# Fitting a minibinder to a DUF3806 domain

How does a small protein grip a helix that offers both greasy and charged side chains? That is the problem at this site on a DUF3806 domain-containing protein from Sanguibacter, where valines, a leucine and a tryptophan lie beside glutamates and a glutamine. Covering nonpolar surface is generally favorable, but stripping water from a charge is costly.

Target sequence: MKPLLRAHGRTTPSAPAPGPQDGAVSLRDASVVELVWMEELRQHLRAPGADLRSVGYLSSLFDAYCRAWHRAPASDRWDPDYLVSALGVCLGDVLVRQCSSSRWQVVADEPRTTVAVRNDLFRRTFFPVDAVARRWLTAELDWMPGFVTSTGALLQRGALRTLAAEQR

Starting binder, 78 residues: MIEDAIKLFFKGFSLKEFDDIDAKTNDKVKKKIEFYIRVLVKLEDSNPDAKALLEYFFEKYPEIAKSYLKKNPSFKLK

The two are predicted to dock like this:
């Protein structure tokens, strides 16, 4: 049983009894099980010559697998969920690496939980596994470098403003 | 709490099946446990559940633990 964590910045001091709106979103740190699951996903993509820190490598890997999967007859298609999750975790690692104020968290939206990259200073949350899943379903290729550039710029710009304000 | 972590690690293994897995006679199980130990060591300073699970694996698989300690002489399991 996982402990229930409060969502960041959310306070309900005297809310009425919650009804069927059971879609309350909460943020929490990943449990040990989720951390190991994420590391297992990273390990799935590790191989000699694999550079999981490289957006270009991750992008080429996504494009190759996604293209082949969509070209295969439906009867020959394997379940892509594990690979999509692995690429999503590695993509999220790139985002976390680009900004020290961003970190992995878990978003709980009952009954579903999702890993996310959260920047608390600017209240920005990115869902890299969902980002990969969406592009996989639509067979969108060559998207990953632009996604990282756009997302990283937002996170870095916020951090630079915070540092400048504190140095005054 | 630790029982829940064990169930998830082995994805559908019951606790009985997990206890019956013999890492000495199954290279796949041995490699999986070695991998989990490496991950848990990285987590133990910041995650009490990781420390508890690591202690459990060291107790349950003492030969795997000895091999890890031989390769990592600066590591201390408290």
């Amino acid at each position: 049983m996982k402990p229930l964590l409060r969502a960041h910045g959310r306070t309900t001091p005297s809310a009425p009894a919650p009804g069927p709106q059971d879609g309350a979103v909460s943020l929490r740190d990943a449990s040990v099980v989720e951390l190991v699951w994420m590391e297992e996903l990273r390990q799935h993509l590790r191989a000699p010559g694999a550079d999981l820190r490289s957006v270009g490598y991750l992008s080429s890997l996504f494009d190759a697998y996604c293209r082949a999967w969509h070209r295969a007859p439906a009867s020959d298609r394997w379940d892509p969920d594990y690979l999509v999750s692995a690429l999503g975790v590695c993509l999220g690692d790139v985002l976390v690496r680009q900004c020290s104020s961003s970190r992995w968290q878990v978003v709980a939206d009952e009954p579903r939980t999702t890993v996310a990259v959260r920047n608390d200073l600017f209240r920005r949350t990115f869902f890299p596994v969902d980002a990969v899943a969406r592009r996989w379903l639509t067979a969108e290729l060559d998207w990953m470098p632009g996604f990282v550039t756009s997302t990283g710029a937002l996170l870095q710009r916020g951090a630079l403003r915070t540092l400048a304000a504190e140095q005054r | 709490m630790i029982e829940d972590a064990i169930k998830l690690f082995f994805k559908g293994f019951s606790l009985k099946e997990f206890d019956d897995i013999d890492a000495k006679t199954n290279d796949k199980v041995k490699k999986k446990i070695e991998f989990y130990i490496r991950v848990l060591v990285k987590l133990e300073d910041s995650n009490p559940d990781a420390k508890a699970l690591l202690e459990y694996f060291f107790e349950k698989y003492p030969e795997i633990a000895k091999s890890y300690l031989k390769k990592n002489p600066s590591f201390k399991l408290k």

Every structure and binding outcome here comes from computation, not experiment. Each variant is built on the running best and compared with it. Residues belong to the binder unless marked as the target's.

## Val39→His

What happens with histidine in the binder's third helix?

Result: Predicted binding is reduced. Val39 packs against target Val36 and Glu39, whereas the variant has no reliable docked position. A larger, polar ring probably fits poorly here.

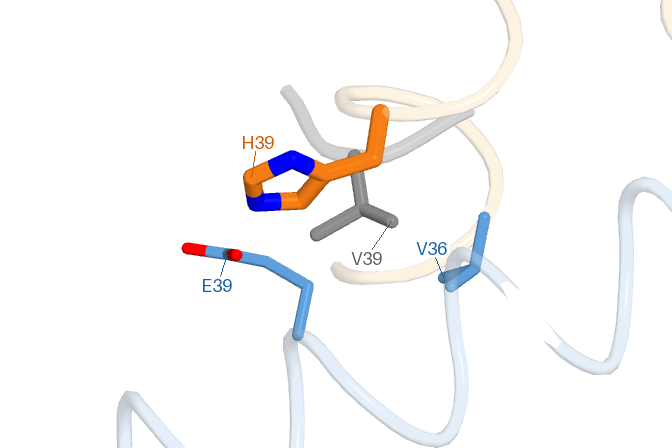
Val39→His by target Val36 and Glu39, with the old side chain gray, the new orange and target residues blue. The close-ups each come from a single predicted structure, whose polar contacts are dashed; the text goes by what most predictions agree on, which may be fewer bonds.

## Val39→Arg / Asp49→Met

How does arginine fare there, alongside methionine in helix 4?

Result: The pair is predicted to diminish binding sharply. Val39's contacts and Asp49's with target Val32 give way to uncertain docking. Arginine could in principle pair with target Glu39 but, like histidine, may be too bulky; methionine's share is unknown.

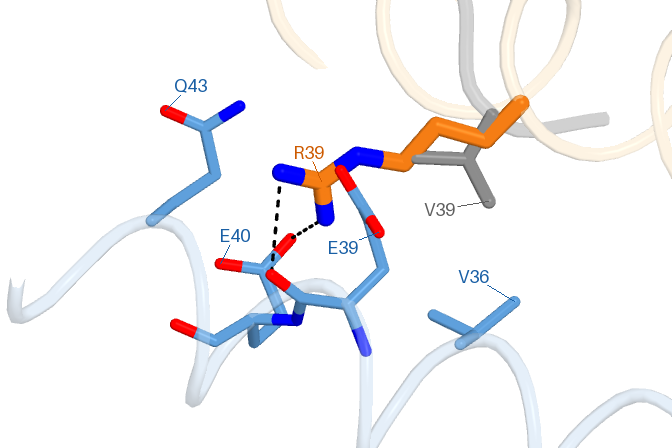
Val39→Arg by target Val36, Glu39, Glu40 and Gln43.

## Leu8→Glu / Phe13→Leu

What follows from these two changes in helix 1?

Result: Predicted binding is improved, and this becomes the running best. The binder shifts, yet Glu8 lies against target Val33 as leucine did, and neither residue at 13 makes steady contact. These contacts do not explain the gain or single out either mutation.

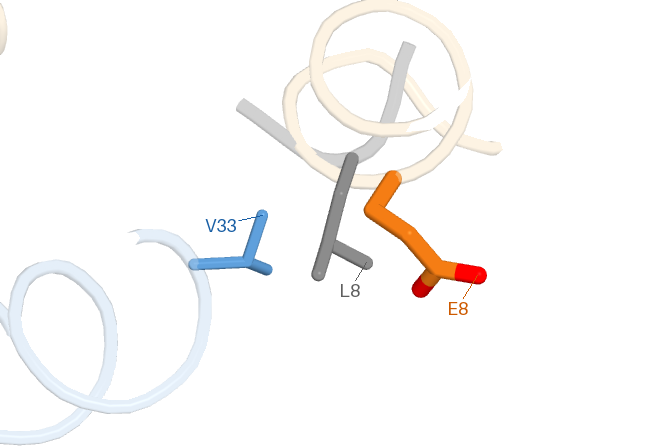
Leu8→Glu by target Val33.

## Phe35→His / Leu40→Trp

What do two new rings do in helix 3?

Result: The variant greatly underperforms in silico. Phe35 rests on target Glu39, Glu40 and Gln43, and Leu40 grazes target Val32 and Val36; after mutation, no dependable complex emerges. Histidine may cover less surface, or tryptophan may crowd its neighbors.

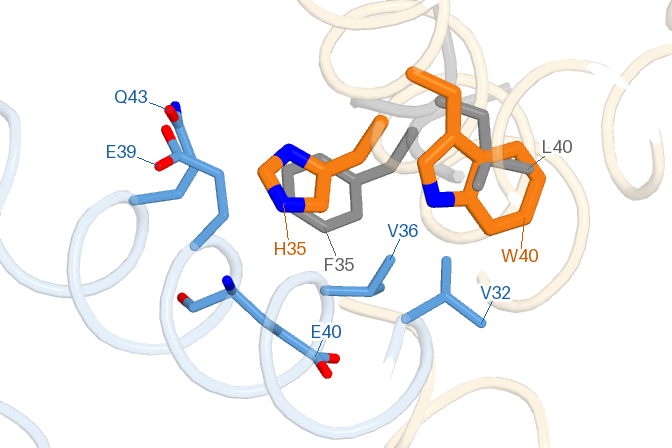
Phe35→His / Leu40→Trp, overlaid on the earlier pose, by target Val32, Val36, Glu39, Glu40 and Gln43.

## Asp49→Ile / Leu53→Val

How does helix 4 respond to two branched, nonpolar replacements?

Result: Predicted binding is essentially unchanged, so neither is kept. Ile49 retains the contact with target Val32, but the shorter Val53 loses it. As the binder shifts, Leu13 gains target Val33, Val36 and Trp37, while Glu8 and Phe9 leave target Val33. Gains and losses may cancel.

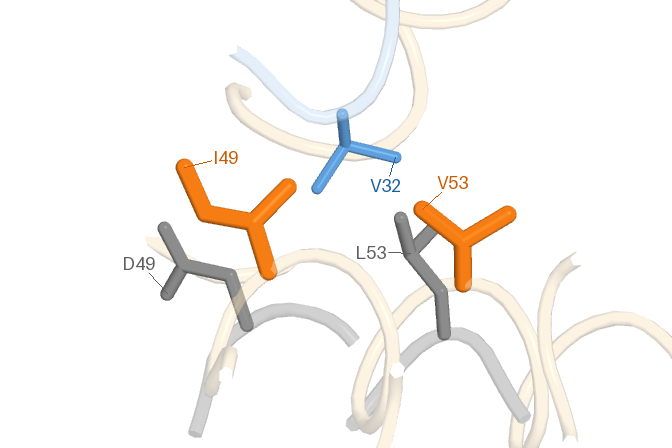
Asp49→Ile / Leu53→Val by target Val32, with the old binder overlaid on the new pose.

## Phe9→Tyr / Lys42→Met

What comes of adding a hydroxyl and removing a charge?

Result: This pair is expected to reduce affinity. Phe9 covers target Val33 and Val36, whereas Tyr9 only brushes target His8 and Glu40. Met42 loses lysine's slight touch on target Glu39, and the shift also pulls Glu8 and Leu53 off their target valines. Lost nonpolar packing is a plausible cause.

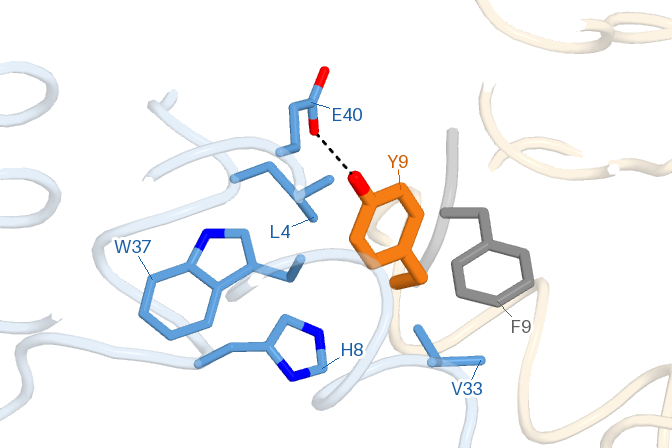
Phe9→Tyr by target His8, Val33 and Glu40, with the old binder overlaid on the new pose.

## Ile21→Gly / Leu43→Lys

What about glycine in helix 2 and lysine in helix 3?

Result: Predicted binding is greatly reduced. Ile21 has no steady target contact, Leu43 sits against target Leu35, and the variant cannot be placed reliably. Lysine may spoil that leucine pairing, though glycine could also destabilize its helix.

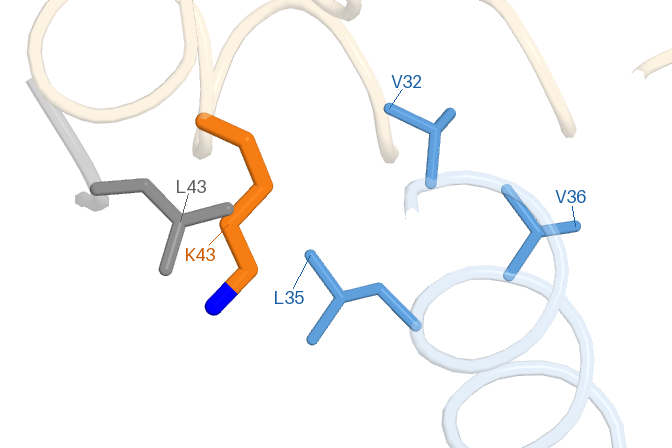
Leu43→Lys by target Val32, Leu35 and Val36.

## Gly12→Val

What does adding a side chain in helix 1 do?

Result: The variant performs about equally in silico and is not kept. Val12 reaches target Val33, where glycine made no steady contact, and Leu13 picks up target Trp37. Extra contacts alone need not improve a prediction.

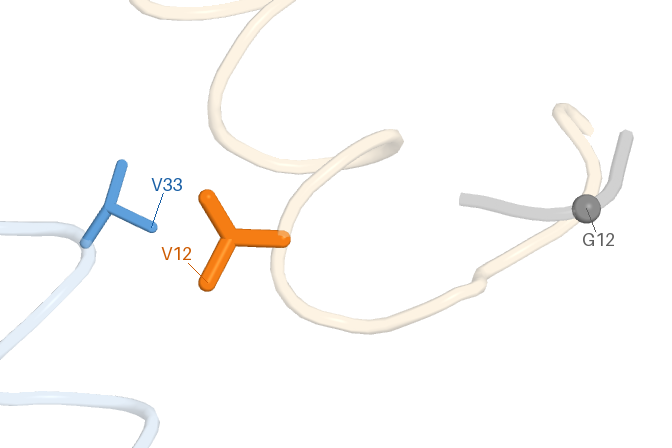
Gly12→Val by target Val33, with the old binder overlaid on the new pose.

## Leu40→Lys / Asp49→Asn

How do these polar replacements fare?

Result: A steep loss of affinity is expected. Both original residues border target Val32, Leu40 only lightly, and the variant's docking is uncertain. Since position 49 accepted isoleucine in another pair, a charge buried at 40 is the likelier, though unproven, culprit.

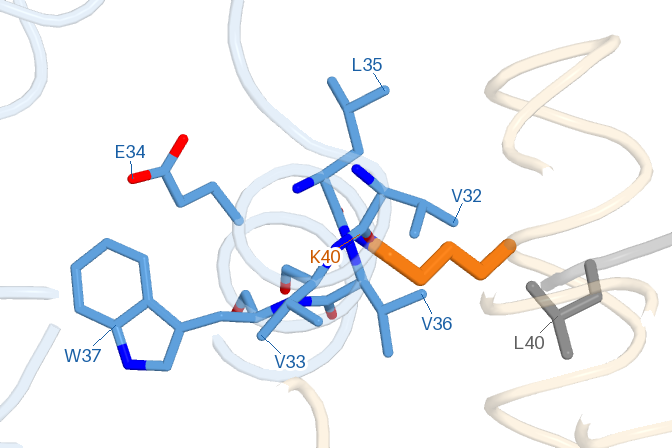
Leu40→Lys, overlaid on the earlier pose, by target Val32 through Trp37.

## Asn47→Met / Ala50→Asn

What happens when a loop and the adjoining helix 4 both change?

Result: The variant underperforms in silico. Asn47 skims target Val32 and Leu35, and Ala50 skims target Val32; neither replacement holds steady contact, and the binder docks differently. These small residues may help it seat.

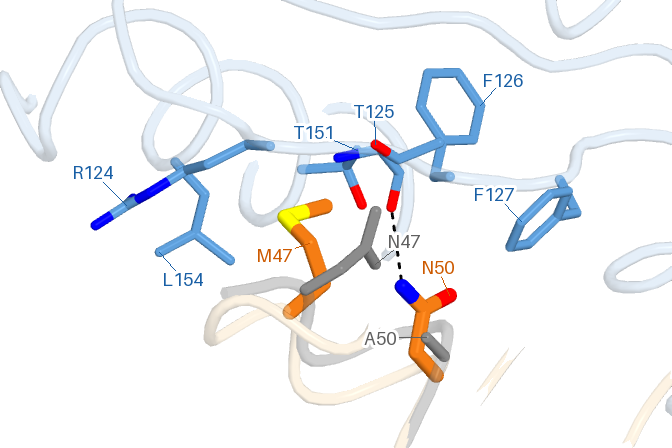
Asn47→Met / Ala50→Asn by target Arg124 through Phe127, with the old binder overlaid on the new pose.

## Ala5→Leu

What is the effect of a larger side chain early in helix 1?

Result: This mutation is predicted to boost binding substantially and joins Glu8 and Leu13 in the running best. Ala5 grazes target Val33, and Leu5 merely grazes target Val32. However, the binder shifts: Glu8 eases off target Val33, and Leu13 settles on target Val33, Val36 and Trp37. The benefit is probably indirect. Leu13 gained the same contacts with Asp49→Ile / Leu53→Val, but here Phe9 and Leu53 keep theirs.

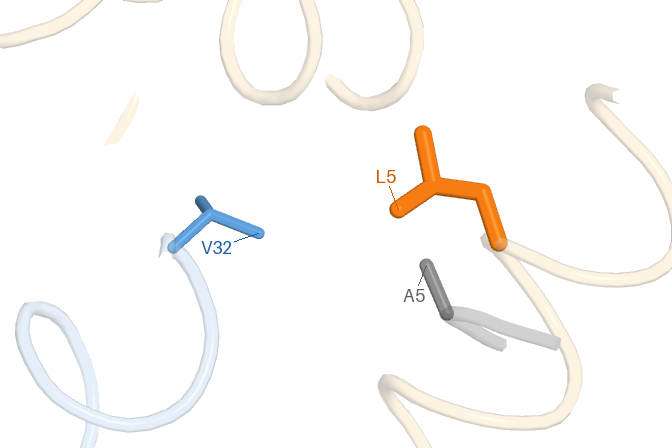
Ala5→Leu by target Val32, with the old binder overlaid on the new pose.

## Asn47→Asp / Tyr61→Phe

How much do two conservative loop mutations matter?

Result: Predicted binding falls sharply. Asp47 still brushes target Val32 but no longer target Leu35, and position 61 makes no steady contact either way. So small a change explains little, although added negative charge near an acidic helix may contribute.

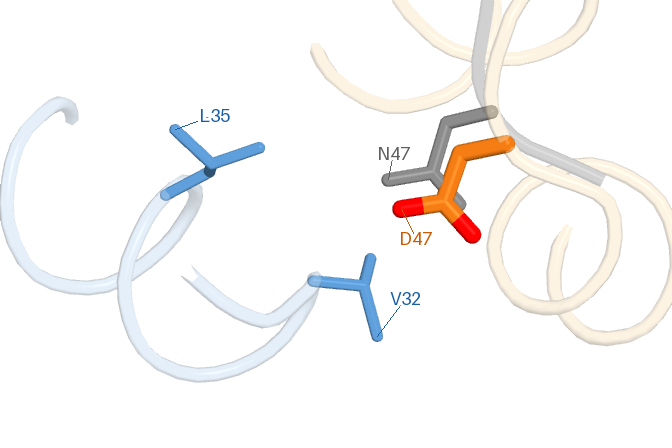
Asn47→Asp by target Val32 and Leu35.

## Phe35→Ala

What happens when this ring is trimmed to a methyl group?

Result: The mutation is expected to reduce affinity greatly. Alanine loses phenylalanine's packing on target Glu39, Glu40 and Gln43. This single change shows that the ring matters to the prediction, probably because even polar side chains have carbon stems for it to cover.

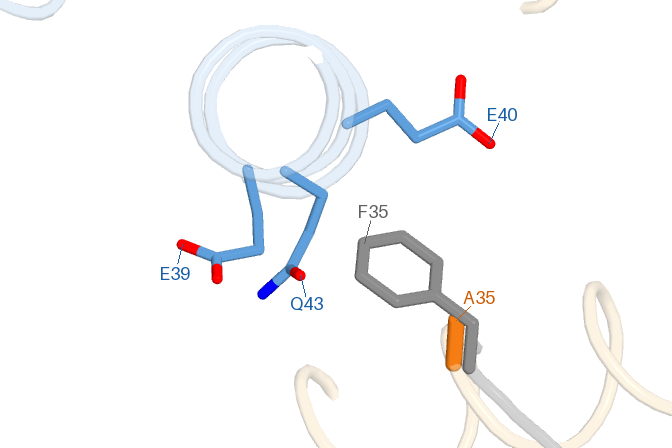
Phe35→Ala by target Glu39, Glu40 and Gln43.

## Phe35→Ile / Leu40→His

How does isoleucine fare there, paired with histidine at 40?

Result: The pair falls far behind in silico. Phe35's packing and Leu40's light contact with target Val32 and Val36 give way to an unresolved placement. Isoleucine lacks a broad flat face and histidine adds polarity; either could be responsible.

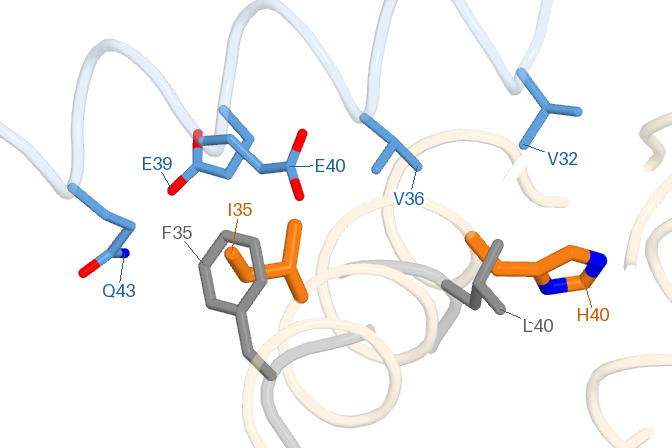
Phe35→Ile / Leu40→His by target Val32, Val36, Glu39, Glu40 and Gln43.

## Phe35→Tyr / Tyr36→Asn

What if tyrosine moves to 35 and asparagine takes its place?

Result: Predicted binding is much reduced, with no trustworthy docking. Tyr36 normally packs on target Val36 and hydrogen-bonds to target Glu40, and asparagine is probably too short for both jobs. Tyrosine at 35 therefore cannot be judged alone.

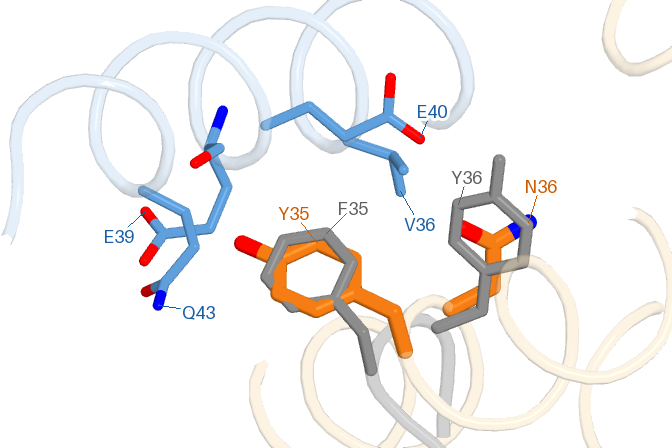
Phe35→Tyr / Tyr36→Asn by target Val36, Glu39, Glu40 and Gln43.

## Glu8→Phe

What does an aromatic ring do at position 8?

Result: It is predicted to diminish binding severely. Glu8 only skims target Val33, whereas Phe8 lies against target Trp37. The binder shifts, bringing Leu5 onto target Val36 and Phe9 onto target Trp37 and Glu40, but Leu13 loses its hold on target Val33, Val36 and Trp37. The ring apparently promotes a poorer arrangement.

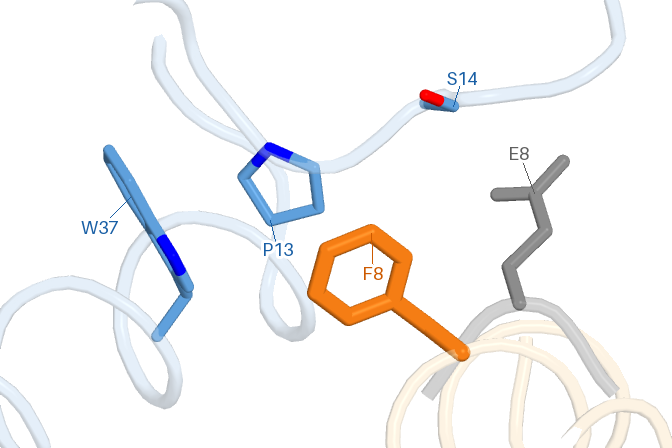
Glu8→Phe by target Pro13, Ser14 and Trp37, with the old binder overlaid on the new pose.

## What the predictions favor

The best design carries Ala5→Leu / Leu8→Glu / Phe13→Leu. It far outperforms the start in silico, with a confidently modelled interface.

Final sequence: MIEDLIKEFFKGLSLKEFDDIDAKTNDKVKKKIEFYIRVLVKLEDSNPDAKALLEYFFEKYPEIAKSYLKKNPSFKLK

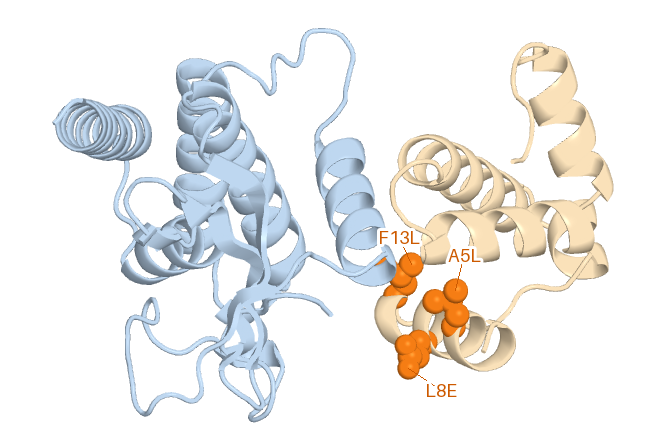
The final complex, with the target pale blue, the binder pale orange and mutated side chains as orange spheres.

The predictions favor nonpolar cover for the target's greasy patch: Phe9 and Leu13 on target Val33 and Val36, Leu13 also on target Trp37, compact Val39 on target Val36, and Leu43 on target Leu35. Leu53 and Asp49 meet target Val32, though the acid seems dispensable. Leucine at 5 appears to help seat helix 1.

On the polar side, they favor Phe35's flat ring across target Glu39, Glu40 and Gln43. Target Glu40 also receives a hydrogen bond from Tyr36 and a salt bridge from Lys32, a position never varied.

Avoid alanine at 35, histidine at 39 and phenylalanine at 8. On weaker evidence from paired mutations, avoid polar replacements at 9 and 43, and changes to Tyr36, Leu40 or Asn47. New contacts seem most useful when the established packing survives.